# Design review: a nanobody against a SET domain lysine methyltransferase

The target was a SET domain-containing protein-lysine N-methyltransferase, possibly one domain of a larger protein. Its binding site combined hydrophobic strand and loop residues with exposed backbone and several acidic side chains.

Target sequence: MDVSTYISQKGKKGAKSKIEGRGLLAVKPIKKGEIVAIKGGHIIDWETLKKHEKLIGASYLQIADDFILAPLTKSEIDKVMMFLNHSCSPNVGVRGEITFVAMRDIKAGEELTIDYAMIDDNNYRMKCSCGARNCRKVVTGKDWKRKDLQRKYGNYFSTFLLAKIKREK

Starting nanobody: EVQLVESGGGLVQAGESLRLSCAASGSNVRIYIMGWYRQPPGKQREGVAAILIDGSTAYAESVKGRFAISKANAKNTVYLQMNSLRPEDTAVYYCKVFGSIPDYWGQGTQVTVSS

Predicted complex (target, then binder):
């Protein structure tokens, strides 16, 4: 059994990013609704993530309050990482918890990006360098609570976040 | 299309054990992650335990050390062993397949733990 993340053949992972470090680049046109990635890795909890945080870095995905997908060995890191950088003007959203889809038609040459608001409910905080005109400057693990983002992204939030959003309405 | 059937719920006293099972059936869709959620009375549904096809597991903090998730290899069946049950474990327990579109949930099985 392979824990590798699936990346569409229309994407090239690990390409030079205009946002931060390495990213996921469209090398062919991608239509709205197409799957661009399906996250792999081992399922772990927050305690295990903290124990291995130097190894794992940013290559994890939260899929529920206490469920996380991540690599556990150095050789798994490149296999598991999606290379999806944050953008405040993203082109990728979530279907379910681990399936990432184009929210619009995407041209070859575009970087594939996601707003971390669609995938995180945690305590992190970072300065955003995405370069979008509508950049909110600071991105947090609580951004899913913002009503403007809820309207903007609709049903493209991870399922565990959609459940929280619907209950708060 | 996938169908999920939970079983094993019931009424027990605090400190006792129950074992839940969930069998997935249906199309040839490969199932990567299965898990258990629960909905306590008056609260939102919360994750309890999940297991990946490679056997790795995760648990909600509230159940660590008391609950164990496992799978039957060739059957797309998962089990939740619930030990040292407490009244706060009272909930409808749901089986879930992750990563499918649409989401597949079971109908739920009631677990009631009396003090």
């Amino acid at each position: 059994m392979d824990v590798s993340t699936y990346i569409s053949q229309k994407g090239k992972k690990g390409a030079k990013s205009k946002i931060e470090g390495r990213g996921l680049l469209a090398v062919k046109p991608i239509k709205k609704g197409e799957i661009v990635a399906i996250k792999g890795g081992h399922i772990i909890d927050w305690e295990t993530l903290k124990k291995h945080e130097k190894l794992i870095g940013a290559s994890y995905l939260q899929i529920a309050d206490d469920f996380i997908l991540a690599p556990l060995t150095k050789s798994e890191i490149d296999k598991v990482m999606m290379f999806l950088n944050h953008s405040c003007s993203p082109n990728v959203g979530v279907r379910g918890e681990i399936t990432f889809v184009a929210m619009r038609d995407i041209k070859a040459g575009e970087e594939l990006t996601i707003d971390y608001a669609m995938i995180d409910d945690n305590n992190y905080r970072m300065k955003c360098s995405c370069g979008a005109r509508n950049c909110r400057k600071v991105v947090t693990g609580k951004d899913w609570k913002r009503k403007d983002l809820q309207r903007k992204y609709g049903n493209y939030f991870s399922t565990f976040l959609l459940a929280k959003i619907k209950r708060e309405k | 299309e996938v169908q999920l059937v939970e079983s094993g719920g019931g009424l027990v006293q605090a400190g006792e054990s129950l074992r839940l099972s969930c069998a997935a059936s249906g199309s040839n869709v490969r199932i990567y992650i299965m898990g258990w959620y629960r909905q306590p009375p008056g609260k939102q549904r919360e994750g309890v335990a999940a297991i990946l096809i490679d056997g790795s597991t995760a648990y909600a903090e509230s159940v660590k050390g008391r609950f164990a998730i496992s799978k039957a290899n060739a059957k797309n069946t998962v089990y939740l062993q619930m030990n040292s049950l407490r009244p706060e474990d009272t909930a409808v327990y749901y089986c879930k397949v992750f990563g499918s579109i649409p989401d597949y949930w079971g109908q739920g099985t009631q677990v009631t733990v009396s003090s």

Initially, the nanobody's CDR2 lay against target His42 to Asp45 and Phe67, while CDR3 met target Ile63, Phe67, Glu97 and Thr99. All structures and binding effects here were computed, not measured.

Each candidate carried swaps in the template, the best nanobody so far. Residues belong to the binder unless marked as the target's, and numbering is sequential rather than by an antibody scheme.

## 1. Positions 98 and 99

The swaps p.Phe98Leu and p.Gly99Asn were predicted to be damaging. Phe98 had packed against target Ile63, Phe67 and Glu97, and the Gly99 backbone had hydrogen-bonded to target Glu97 and Thr99. The candidate could not be placed reliably, leaving the cause unclear.

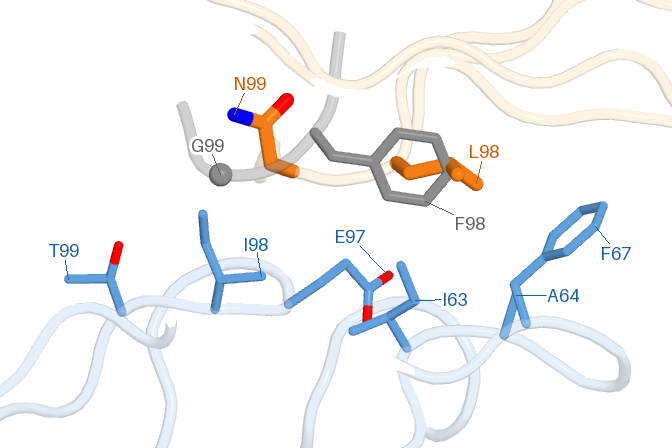
The swaps p.Phe98Leu and p.Gly99Asn (old side chains gray, new orange) near target Ile63, Phe67 and Glu97 (blue). Only one of the repeated predictions is pictured each time, with dashes for its possible hydrogen bonds; the description keeps to bonds found in a majority of the models.

## 2. Positions 54 and 57

With p.Asp54Glu and p.Thr57Phe, the modelled interaction got much stronger, and this candidate became the template. Position 54 lost its hydrogen bond to target His42, and Phe57 only grazed target Ile43, so neither explained the gain directly. Tyr32 may have contributed, newly packing against target Gly40 and bonding to the target's Gly41 backbone.

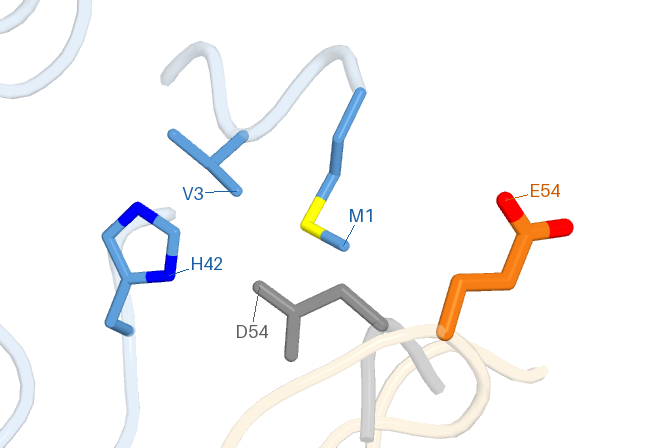
The swap p.Asp54Glu beside target Met1, Val3 and His42.

## 3. Positions 52 and 101

Combining p.Leu52Gln with p.Ile101Leu was predicted to be highly advantageous, and both joined the template. Leu52 had rested on target Met1; glutamine instead packed against target Ile43 and hydrogen-bonded to the target's Gly41 backbone, which Tyr32 released. Leu101 kept target Thr99 and added target Arg95, while Glu54 gained a bond to target His42. An amide plausibly suited the exposed backbone, although neither swap was tested alone.

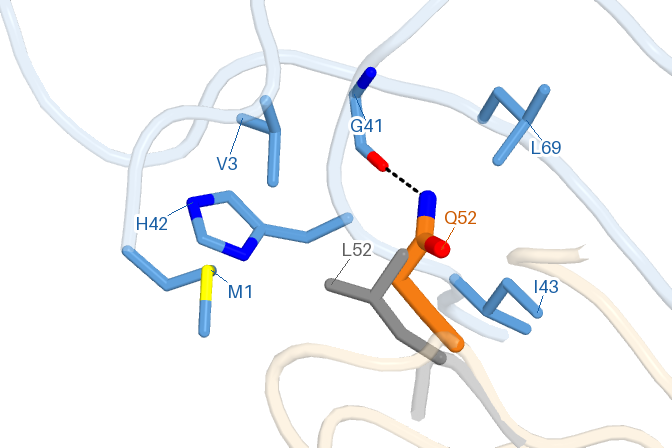
The swap p.Leu52Gln beside target Met1, Gly41 and Ile43.

## 4. Positions 58 and 103

After p.Ala58Leu and p.Asp103Thr, the modelled interaction got much weaker. Leu58 added packing against target Ile43, but position 103 lost its hydrogen bond to target Thr159, and Glu54 left target Val3 and His42. These losses apparently outweighed removing a negative charge near target Glu97.

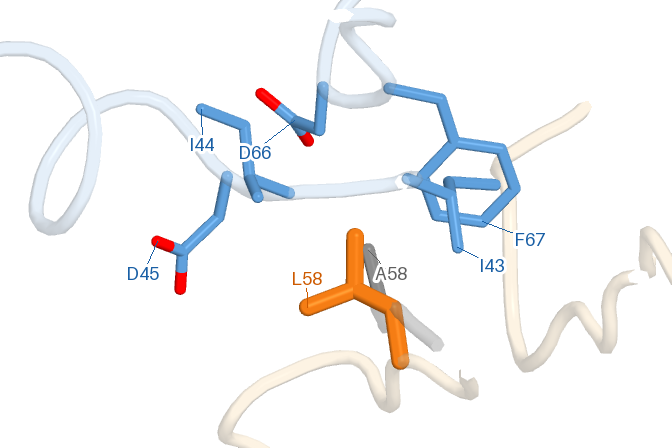
The swap p.Ala58Leu near target Ile43, Asp45 and Phe67.

## 5. Positions 33 and 98

The pair p.Ile33Phe and p.Phe98Met was predicted to be damaging. Phe33 additionally reached target Ile98, but Met98 lacked the old ring's contact with target Phe67. Gln52 also left target Ile43 and Glu54 lost its bond to target His42, suggesting that the disturbance spread to CDR2.

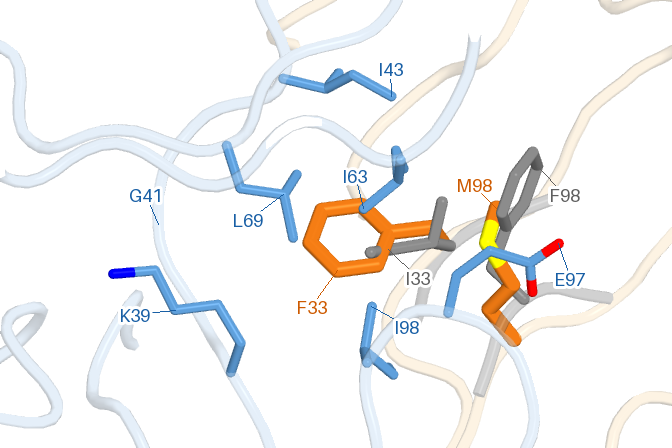
The swaps p.Ile33Phe and p.Phe98Met among target Ile43, Ile63, Leu69 and Ile98.

## 6. Positions 54 and 98

Introducing p.Glu54Gln and p.Phe98Trp weakened the modelled interaction. Gln54 traded target His42 for hydrogen bonds to the backbone of target Met1 and Asp2. Trp98 bonded to target Glu97 and exchanged target Phe67 for target Ile98. Bonds to a potentially mobile chain end may have been poor compensation.

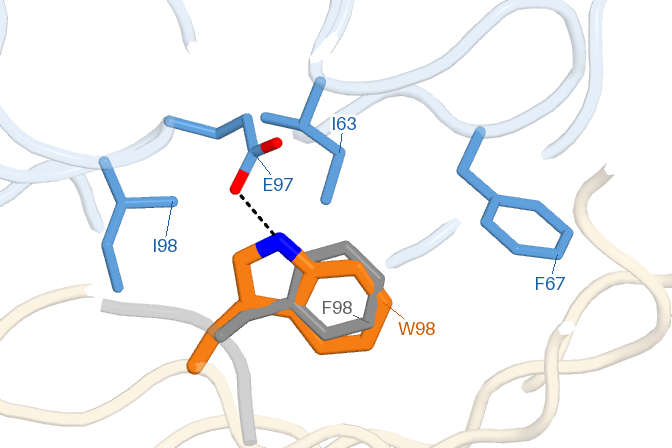
The swap p.Phe98Trp near target Ile63, Phe67, Glu97 and Ile98.

## 7. Positions 52 and 56

Together, p.Gln52Tyr and p.Ser56Trp were predicted to be severely damaging. The rings reached target Val3 and Leu72, respectively, and Trp56 bonded to target His42 in place of Glu54. However, the hydrogen bonds from positions 52 and 56 to the target's Gly41 and Ile43 backbone disappeared, and these probably mattered more.

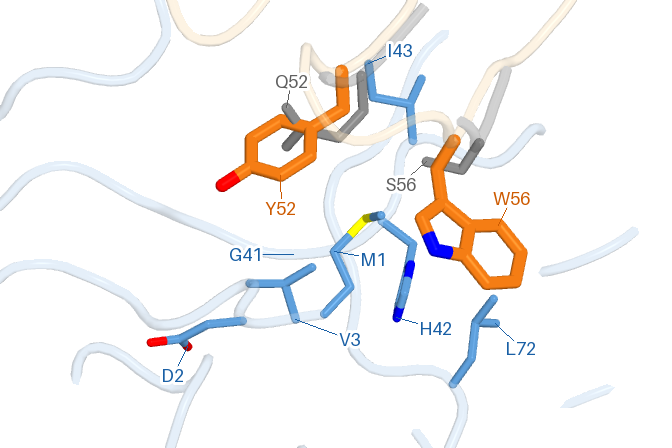
The swaps p.Gln52Tyr and p.Ser56Trp around target Gly41, His42, Ile43 and Leu72.

## 8. Positions 56 and 101

With p.Ser56Arg and p.Leu101Ile, the modelled interaction got weaker. Isoleucine preserved packing against target Arg95 and Thr99. Arginine reached target Leu72 but lost serine's bond to the target's Ile43 backbone, making position 56 the likelier cause, even though Gln52 picked up a bond there.

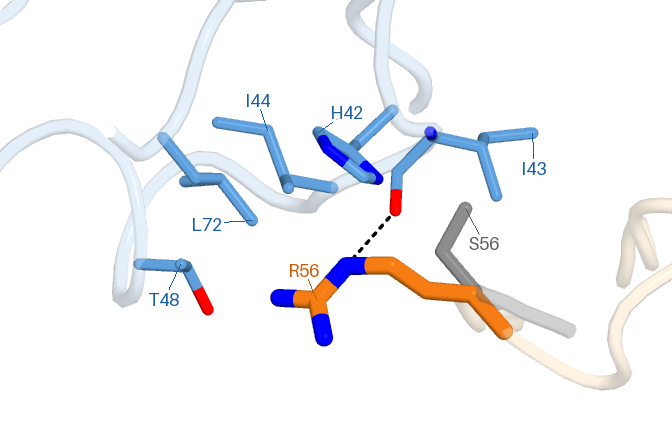
The swap p.Ser56Arg beside target His42, Ile43 and Leu72.

## 9. Positions 96 and 98

The swaps p.Lys96Ala and p.Phe98Ile were predicted to be tolerated, with no clear change, so the template stayed. The salt bridge from Lys96 to target Glu97 vanished, and position 98 exchanged target Ile63 and Phe67 for target Ile98. Possibly in compensation, Tyr37 met target Phe67, the Glu61 backbone bonded to target Asp66, and Asp103 no longer sat near the like-charged target Glu97.

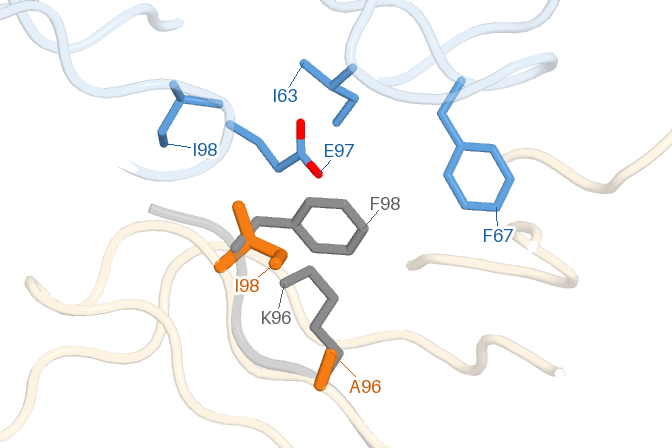
The swaps p.Lys96Ala and p.Phe98Ile near target Ile63, Phe67 and Glu97.

## 10. Positions 50 and 58

Pairing p.Ala50Asp with p.Ala58Asn was predicted to be highly damaging. Both alanines had packed against target Phe67. No dependable binding geometry emerged, but burying polar groups against that ring could have been costly.

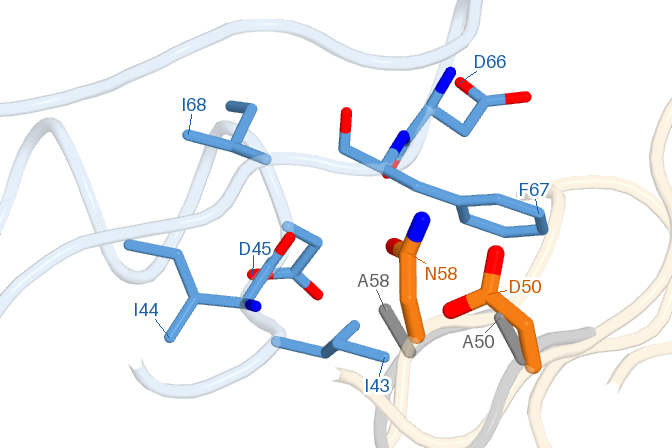
The swaps p.Ala50Asp and p.Ala58Asn, overlaid on the template's pose, near target Ile43, Asp45 and Phe67.

## 11. Positions 56 and 58

The candidate carrying p.Ser56Gln and p.Ala58Met had a much weaker modelled interaction. Gln56 lost serine's contacts with target His42 and Ile43, while Met58 touched target Ile43 instead of target Ile44, Asp45 and Phe67. Glu54 also left target His42, as though the longer side chains had displaced CDR2.

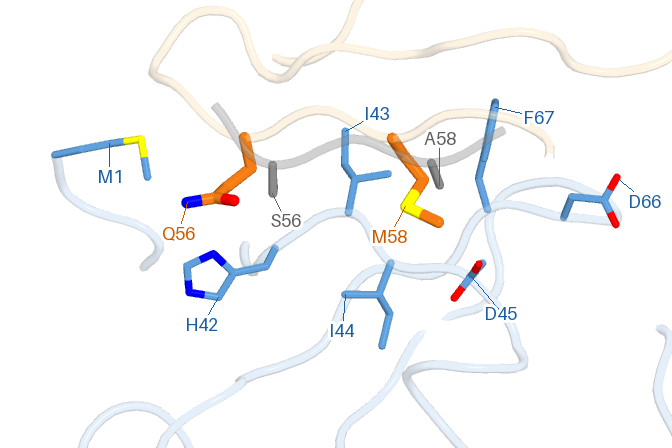
The swaps p.Ser56Gln and p.Ala58Met along target His42 to Asp45.

## 12. Positions 32 and 51

The swaps p.Tyr32Pro and p.Ile51Val were predicted to be damaging. Before and after, position 32 had no stable target contact and position 51 merely brushed target Ile43. Local contacts did not explain the result; altered loop shape was one possibility.

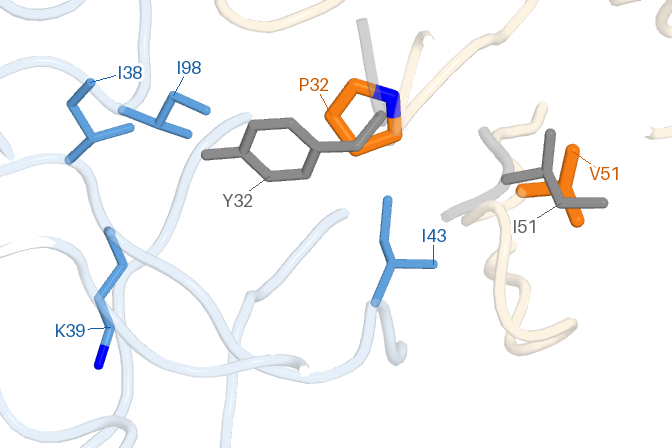
The swaps p.Tyr32Pro and p.Ile51Val with target Ile38, Lys39 and Ile43.

## 13. Positions 52 and 99

Following p.Gln52Leu and p.Gly99Ile, the modelled interaction got far weaker. Leucine's side chain could not replace glutamine's bond to the target's Gly41 backbone, and packing against target Ile43 faded. Position 99 remained marginal at the interface, although replacing glycine may have strained CDR3.

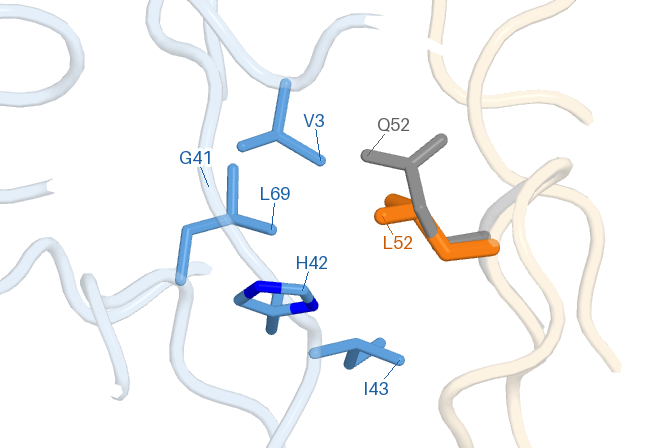
The swap p.Gln52Leu beside target Gly41, His42 and Ile43.

## 14. Positions 50 and 101

The combination of p.Ala50Ile and p.Leu101Thr was predicted to be damaging. Ile50 added target Ile43 and Ile63, but Ala58 lost target Ile44 and Asp45, and Phe98 lost target Ile63, suggesting crowding. The smaller, polar Thr101 also gave up leucine's packing against target Arg95 and Thr99.

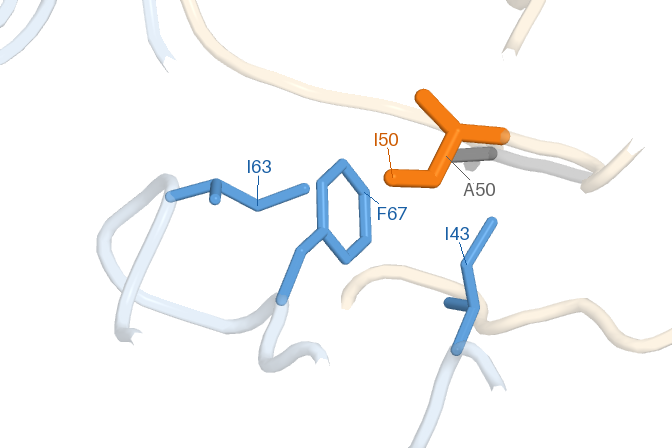
The swap p.Ala50Ile among target Ile43, Ile63 and Phe67.

## 15. Positions 59 and 100

With p.Tyr59Phe and p.Ser100Pro, the modelled interaction got stronger, and both swaps entered the template. Ser100 had lacked a lasting contact; proline packed against target Ile38 and made a backbone hydrogen bond to target Thr99, perhaps by steadying CDR3. Position 59 still only skimmed target Asp66 and Phe67, so proline seemed the likelier contributor, though it was not tested alone.

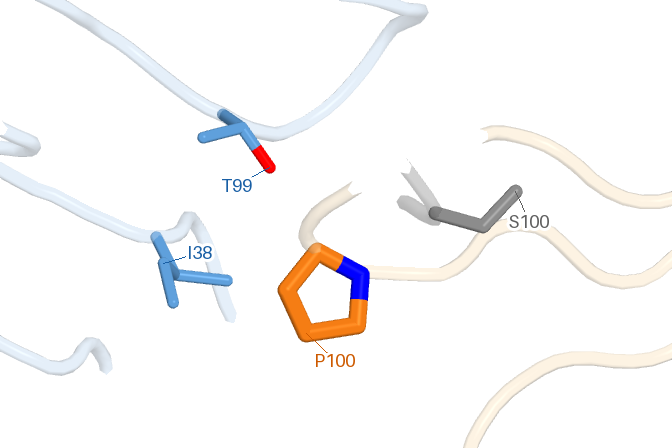
The swap p.Ser100Pro beside target Ile38 and Thr99.

## 16. Positions 56 and 103

Adding p.Ser56His and p.Asp103Gln was predicted to be strongly damaging. Gln103 replaced a like-charge encounter with target Glu97 by a hydrogen bond. His56 bonded to target His42 rather than the target's Ile43 backbone, which Gln52 took over, and Ile33 lost target Ile43 and Leu69. Bulk at position 56 may have unsettled its neighbors.

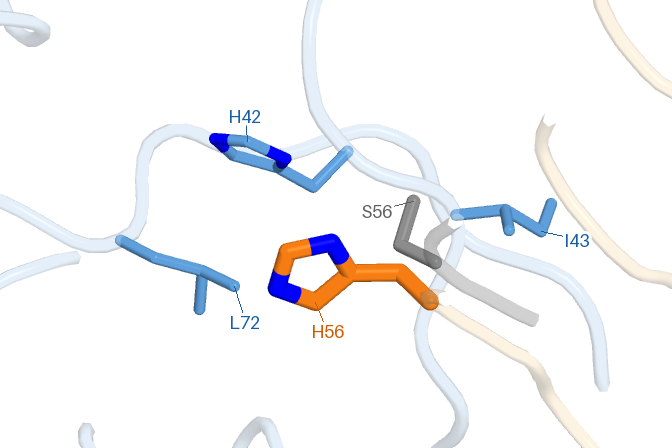
The swap p.Ser56His near target His42, Ile43 and Leu72.

## 17. Positions 54 and 99

The swaps p.Glu54Gln and p.Gly99Lys made the modelled interaction much weaker. Gln54 moved from target Val3 and His42 to target Met1 and Asp2, suggesting that the histidine favored a carboxylate partner. Lys99 formed no salt bridge and, like glycine, scarcely reached target Ile98 and Thr99.

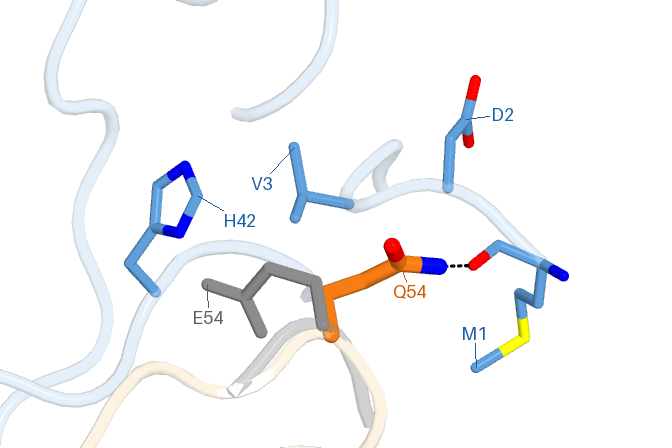
The swap p.Glu54Gln beside target Met1, Asp2, Val3 and His42.

## The resulting design

Candidate 15 was best overall, with a much stronger modelled interaction than the start and a confidently predicted interface. It carried p.Leu52Gln, p.Asp54Glu, p.Thr57Phe, p.Tyr59Phe, p.Ser100Pro and p.Ile101Leu.

Final nanobody: EVQLVESGGGLVQAGESLRLSCAASGSNVRIYIMGWYRQPPGKQREGVAAIQIEGSFAFAESVKGRFAISKANAKNTVYLQMNSLRPEDTAVYYCKVFGPLPDYWGQGTQVTVSS

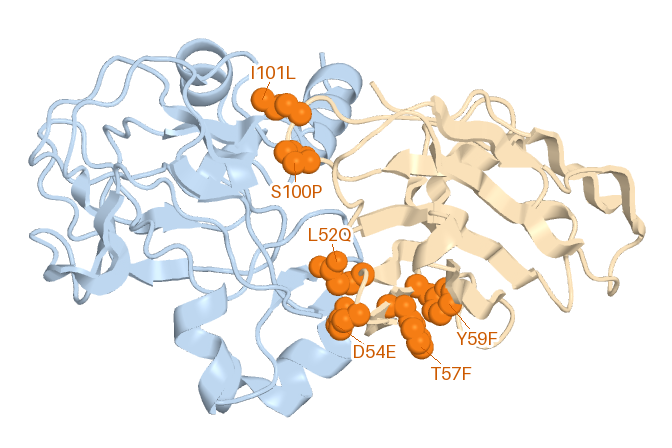
The final complex, with the target pale blue, the binder pale orange and side chains changed from the start as orange spheres.

## What the predictions favored

Because swaps came in pairs, individual preferences remained inferences. In CDR2, the predictions favored well-placed polar groups: the Gln52 amide at the target's Gly41 backbone, acidic Glu54 at target His42, and small Ser56 at the target's Ile43 backbone. Alanines at 50 and 58 suited target Phe67, aliphatic Ile33 covered target Ile43 and Leu69, and Lys64, never varied, paired with target Asp45 and Glu47.

In CDR3, they favored hydrophobic Phe98 against target Ile63, followed by Gly99, Pro100 against target Ile38, and Leu101. The Lys96 salt bridge appeared dispensable, at least alongside isoleucine at 98.

The predictions argued against enlarging positions 50, 56 or 58, replacing Gly99, or trading CDR2's hydrogen bonds to target Gly41, His42 and Ile43 for extra packing.